Editing a nanobody against a cupin domain protein

The target is a cupin type-2 domain-containing protein from Actinomycetes.

Target sequence: MTDPRLTATGDPDAPPGIGWDVIDLPGAPFTVARLSVAPGCTTPIDSHAVTEVWVVARGSGELRYDGAAGIRLTEGDAVRFVPPRTHQLVNDGTETMVVHSVYWLDAR

Starting nanobody, numbered sequentially along the chain: QVQLQESGGGLVQAGGSLRLSCAASGNISSNYFMGWYRQAPGKEREFVAGILRSTTAYADSVKGRFTISRDNAKNTVYLQMNSLKPEDTAVYYCAADLLTRISDYWGQGTQVTVSS

In silico complex, binder last:
Amino acid sequence: MTDPRLTATGDPDAPPGIGWDVIDLPGAPFTVARLSVAPGCTTPIDSHAVTEVWVVARGSGELRYDGAAGIRLTEGDAVRFVPPRTHQLVNDGTETMVVHSVYWLDAR
Amino acid sequence: QVQLQESGGGLVQAGGSLRLSCAASGNISSNYFMGWYRQAPGKEREFVAGILRSTTAYADSVKGRFTISRDNAKNTVYLQMNSLKPEDTAVYYCAADLLTRISDYWGQGTQVTVSS
């Protein structure tokens, strides 16, 4: 069977109201995931060794980047995170916010 | 849900080799970043080597001497450490990261001591 649709695997350890679904991409040098944040929820503060890009697919929220508040994200916005800076997303709205993530390890 | 256990540390003379292992008790897919970090007394923890899918990365201080690898069948990540120097002395930690803070998993560490 040839089916171009990909499957996703959820993170069973994700906090309540936070979804993290990783998309299986055999052979690709990057990974794609979907972050979902329920209304009124805030992601943990995160920092990691990989480079990550977010593209907002639905909803809006506040990005806290490297400890600073006040960056408003809306549908269509894209942001890039480089290690070791921290990031956190706050959904202060009434609808689920959906963000697509692409991440990879820079070879060095 | 994922637990990591390092092994393979010990005392070795300068110029020697050690191989560290990081065994996972849960299923670790190639979608997890797996990395080695180290912390010497009085210093901050520093990145040593990482692997995500087929891509590897190394700190400049270990490049050419250390090699990270993954055996998915054994659910284990390795750090081959060659040409060891006294400045490599540290506690070495294995970490797994699915890129959420809750999914960041750390081992308890294994001591590596390199005598001159």

All structures and outcomes here are predictions from a structural model, plausible but untested by experiment.

1. The first variant carries L52F and I102L, and its computed binding is about the same as that of the starting design. Binder F52 lies against target Y103, W104 and L105, as the leucine does. Binder L102 keeps target P15 but trades D13 and P44 for A14. The edits may be individually neutral or may offset each other, and neither is kept.

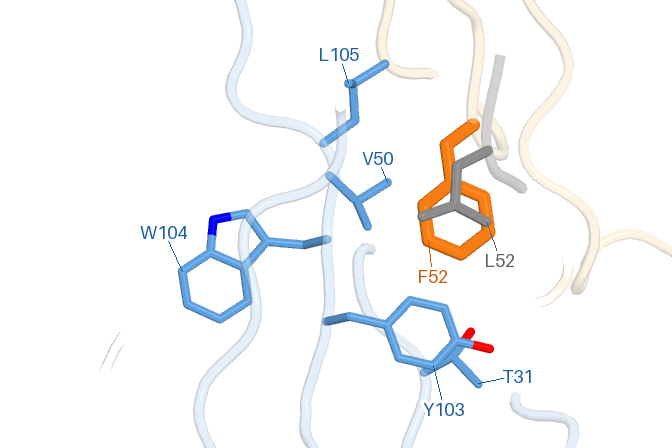
L52F beside target Y103, W104 and L105, with the old side chain in gray, the new one in orange and target residues in blue. Throughout, dashed lines are the polar contacts of just the one model drawn; the text counts only contacts that most of the models share.

2. R53N with R101N leaves predicted binding essentially unchanged. Binder R53 hydrogen-bonds to the target backbone at L25 and A28, whereas the shorter asparagine bonds to A28 and T31. Binder N101 stays against target P44 and adds D46. Neutral polar groups seem able to stand in for both arginines here, but the starting design remains the best design so far.

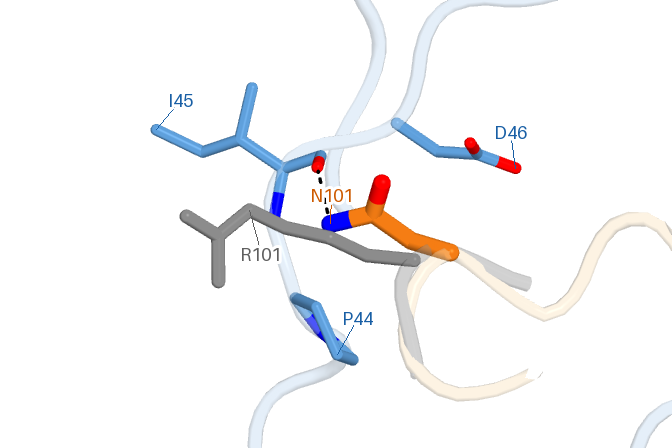
R101N with target P44, I45 and D46.

3. With R53K and T55V, the nanobody is predicted to bind better. Binder K53 keeps the hydrogen bonds to the target backbone at L25 and A28 and adds one at F30. Binder V55 retains target L105 and A107 and also reaches P29. Lysine's ammonium group plausibly suits this loop's carbonyl oxygens, while valine puts a methyl group in place of a hydroxyl among nonpolar neighbors. Either could account for the gain, and both are carried forward.

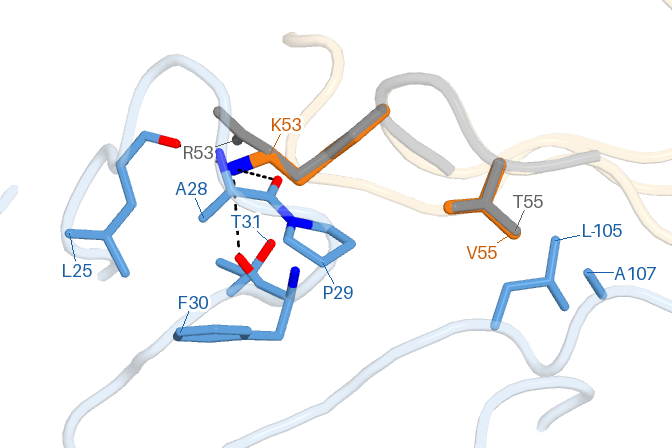
R53K and T55V among target L25, A28, P29, F30, L105 and A107.

4. Computed binding goes down when K53R, A57S and D97K are applied to the best design so far. Binder R53 and K97 form salt bridges with target D24 and D46, respectively, and binder S57 bonds to the backbone of target D106. However, the bond to target F30 disappears, binder N31 loses target T31 and Y103, and binder Y32 leaves target V22. These losses may outweigh the new charge pairs, and the edits are dropped.

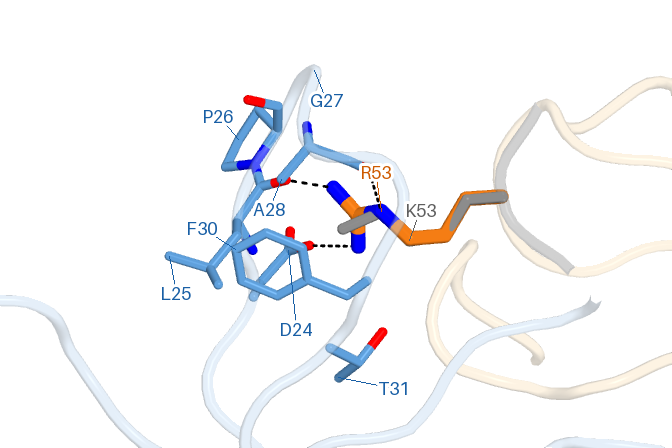
K53R alongside target D24, L25, A28 and F30.

5. The variant with G50D and D97F is predicted to bind far more weakly and is discarded. Before the edits, binder G50 only grazes target L105, and binder D97 rests on target H48, near the like charge of D46. The variant cannot be placed reliably on the target, so its contacts are unknown. An aspartate may be hard to accommodate where there was no side chain, or the phenyl ring may crowd the loop around target H48.

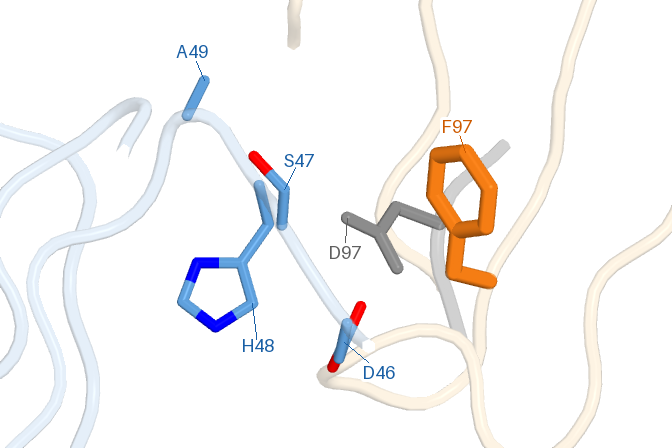
D97F with target D46, S47, H48 and A49.

6. For N31V with V55W, the predicted effect is strongly negative. In the best design so far, binder N31 touches target V22 and T31, hydrogen-bonds to D24 and bonds through its backbone to Y103. Binder V55 sits among target P29, L105 and A107. No dependable complex emerges for the variant, leaving only chemical inference: valine lacks asparagine's hydrogen-bonding amide, and tryptophan may be too bulky at position 55. Neither edit is retained.

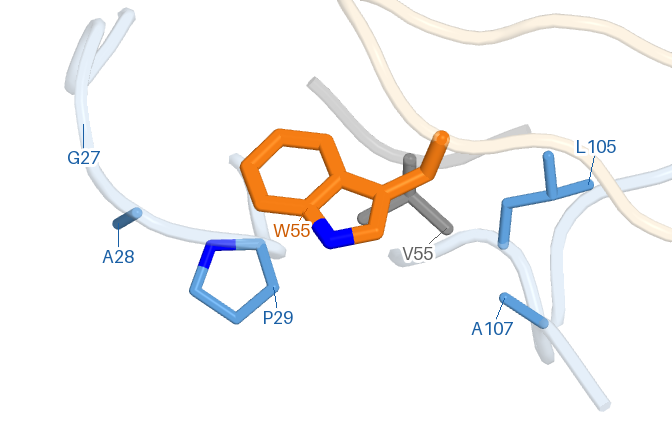
V55W near target P29, L105 and A107.

7. Pairing G50F with T100F sends computed binding sharply down. Large rings replace binder G50, at the edge of target L105, and binder T100, which leans on target W20. The resulting binding geometry is too uncertain to interpret. Crowding at either site is possible, although the parallel with variant 5 casts suspicion on replacing the glycine. The best design so far is still variant 3.

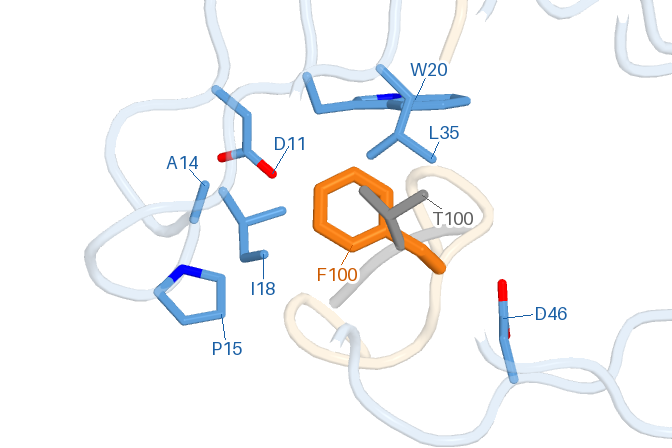
T100F amid target P15, I18, W20, L35 and D46.

8. Y32S and L52S give a nanobody that is predicted to bind much worse. Binder S32 loses the tyrosine's contact with target V22, and binder S52 keeps target L105 but no longer reaches Y103 or W104. The backbone bond from binder N31 to target Y103 also goes. Serine is probably too small and polar to cover these hydrophobic surfaces, and both edits are set aside.

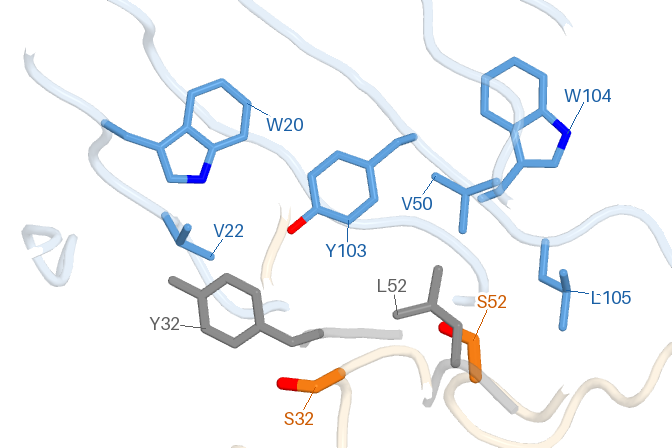
L52S and Y32S with target V22, Y103, W104 and L105.

9. The predicted effect of F33L with T56S is negative. Binder F33 spans target A49, V50 and L105, whereas leucine holds only L105. Binder position 56 makes only glancing contact with either side chain. Contacts also shift elsewhere, including loss of a salt bridge between binder R101 and target D11. Reduced coverage at position 33 is a reasonable explanation, though it is not tested alone, and the variant is dropped.

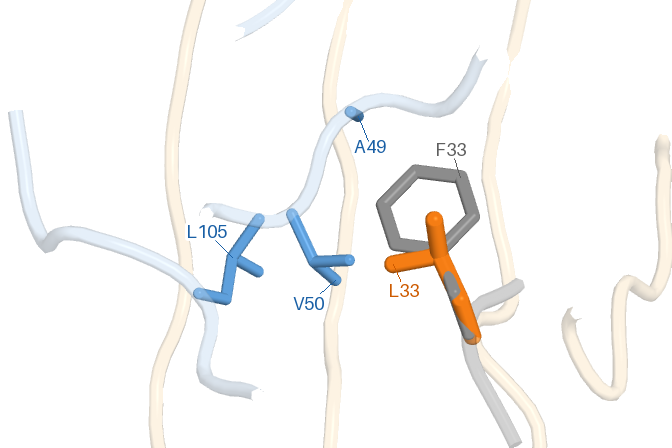
F33L next to target A49, V50 and L105.

10. A variant combining Y32L, F33I and Y58I is predicted to bind more weakly. Binder L32 loses target V22, and binder I33 retains target A49 while giving up V50 and L105. Binder position 58 merely brushes target R108 in both designs. Together with variants 8 and 9, this suggests that positions 32 and 33 benefit from the reach of aromatic rings. None of these edits is kept.

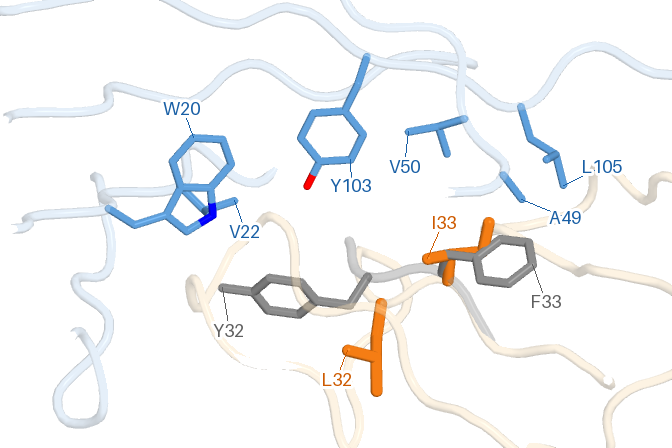
F33I and Y32L with target V22, A49, V50 and L105.

11. With K53L and D97G, computed binding goes down. The leucine side chain cannot donate the hydrogen bonds that binder K53 makes to the target backbone at L25, A28 and F30, and it only skims that loop. Binder G97 removes a like charge near target D46 but also loses contact with H48. Any relief of repulsion apparently fails to repay these losses, so variant 3 stands.

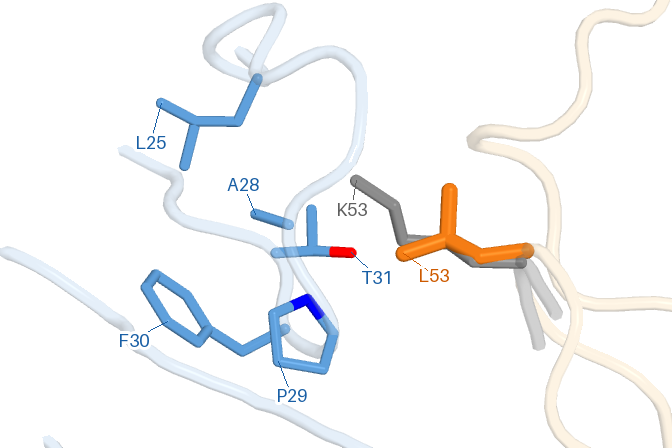
K53L beside target L25, A28, P29, F30 and T31.

12. L98M, T100N and I102P together have a positive predicted effect. Binder N100 stays against target W20 and gains a hydrogen bond from its own backbone to target D46. Binder P102 meets target P44 as isoleucine does, and binder M98 has no lasting target contact. The new bond may help, and proline may stiffen this binder loop, CDR3, in a useful shape. Their shares cannot be separated, and all three edits enter the best design so far.

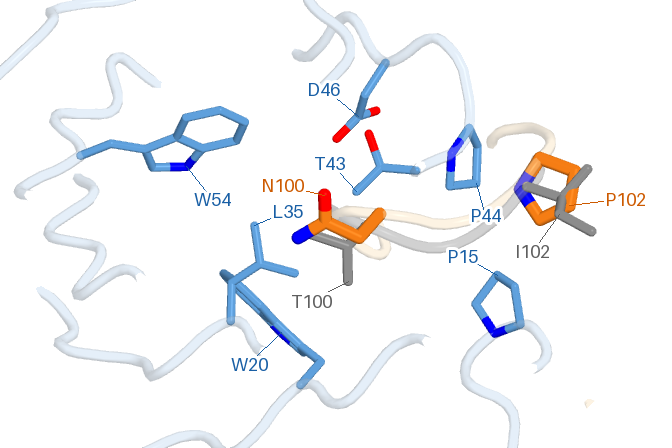
T100N and I102P among target W20, P44 and D46.

13. After L52F and Y58F, the nanobody is predicted to bind more tightly. Binder F52 covers target V50, Y103, W104 and L105, as leucine does in variant 12, while binder F58 loses a faint contact with target R108. Elsewhere, binder K53 gains a salt bridge to target D24 and binder N31 a hydrogen bond to target T31, although some nonpolar contacts lapse. The ring at 52 may fill its patch more fully, but variant 1 also contains it and shows no gain, so the accompanying residues appear to matter. Both edits are carried forward.

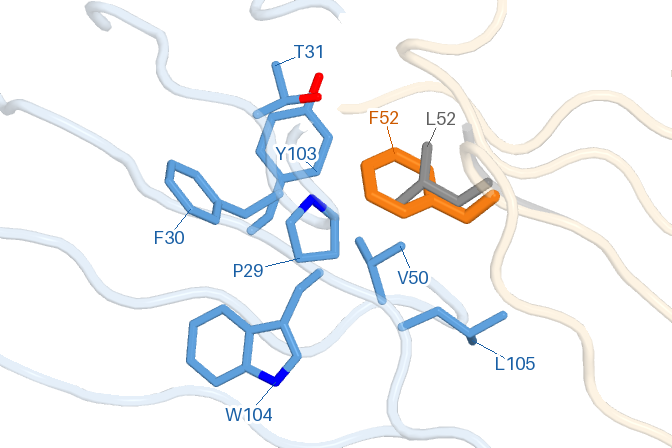
L52F with target V50, Y103, W104 and L105.

14. Introducing G50E, L99F and N100F takes computed binding steeply down. Binder E50 forms a salt bridge with target R108, and binder F99 adds target V50. Binder F100 keeps its backbone bond to target D46 and spreads onto residues including P15, I18 and L35. Meanwhile, binder Y32 and R101 lose hydrogen bonds to target W20 and D13, respectively, and binder V55 leaves target A107. The contacts do not readily explain so large a drop, though the added bulk may strain the fit. The edits are discarded.

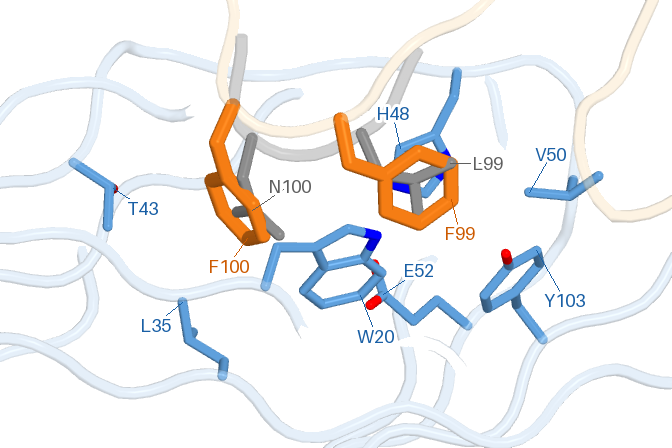
N100F and L99F amid target W20, L35, H48, V50 and Y103.

15. The combination of F58Y and L99I is predicted to bind far worse. Binder I99 keeps target W20, H48 and Y103 and adds V50, and binder Y58 lightly touches target R108. Binder N31, however, loses its hydrogen bond to target D24 and its close fit against D24 and T31. Since tyrosine at 58 is tolerated in earlier designs, the likelier cause is isoleucine, whose branch near the backbone could shift how the nanobody sits. Variant 13 remains the best design so far.

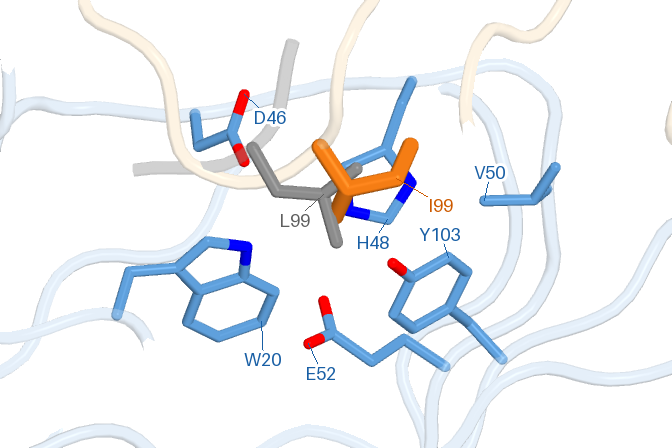
L99I near target W20, H48, V50 and Y103.

16. V55T and N100T restore two starting residues, and the predicted effect is strongly negative. Binder T55 still meets target L105 and A107, but brings a hydroxyl to that nonpolar surface. Binder T100 keeps target W20 without the backbone bond to D46, and the hydrogen bonds from binder Y32 to target W20 and binder R101 to target D13 vanish. This suggests that V55, N100 or both contribute to the earlier gains, and both stay in place.

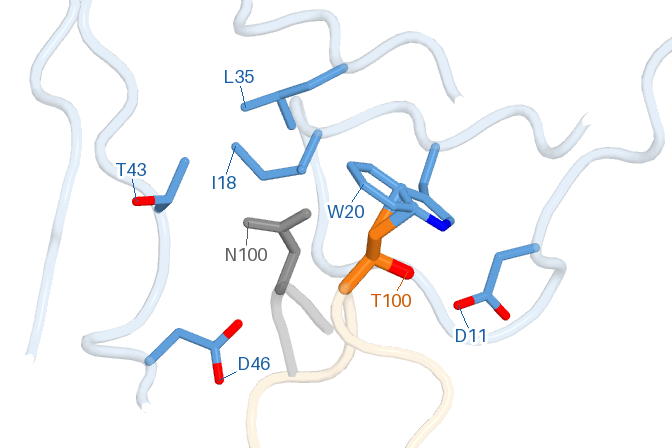
N100T alongside target W20, T43 and D46.

The best design overall is variant 13, which carries L52F, R53K, T55V, Y58F, L98M, T100N and I102P. It is predicted to bind far better than the starting nanobody, and its interface is modelled with confidence.

Final sequence: QVQLQESGGGLVQAGGSLRLSCAASGNISSNYFMGWYRQAPGKEREFVAGIFKSVTAFADSVKGRFTISRDNAKNTVYLQMNSLKPEDTAVYYCAADMLNRPSDYWGQGTQVTVSS

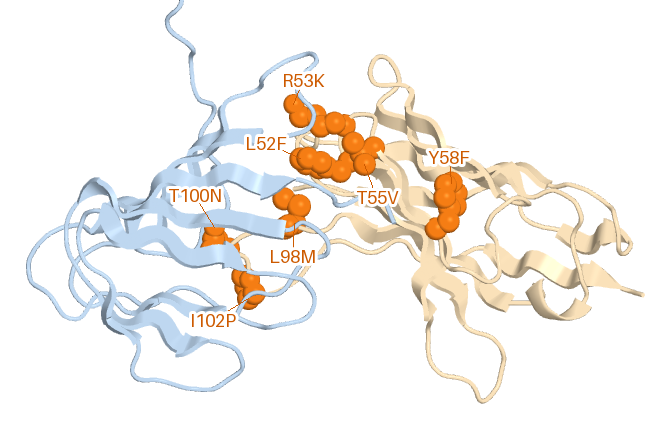
The whole final complex, with the target in pale blue, the binder in pale orange and side chains that differ from the start as orange spheres.

Against this target, the predictions favor hydrophobic cover for the surface formed by target A49, V50, Y103, W104, L105 and A107, supplied by aromatic rings at binder positions 33 and 52 and a compact valine at 55. Beside that surface they favor hydrogen-bonding side chains: binder N31 for target D24 and T31, and binder K53 for target D24 and the adjoining backbone. Around target W20, the preferred binder residues are tyrosine at 32, leucine at 99 and asparagine at 100. Binder D97 on target H48, binder R101 paired with target D11 and D13, and binder P102 on target P44 complete the interface.

Because every variant combines edits, these preferences remain inferences. The predictions argue against replacing binder G50 with an acidic or bulky residue, placing large rings at 55, 97, 99 or 100, putting isoleucine at 99, shrinking 32, 33 or 52, and making 31 or 53 nonpolar. They also favor preserving the existing hydrogen bonds, since variants that gain salt bridges while losing those bonds are predicted to bind worse.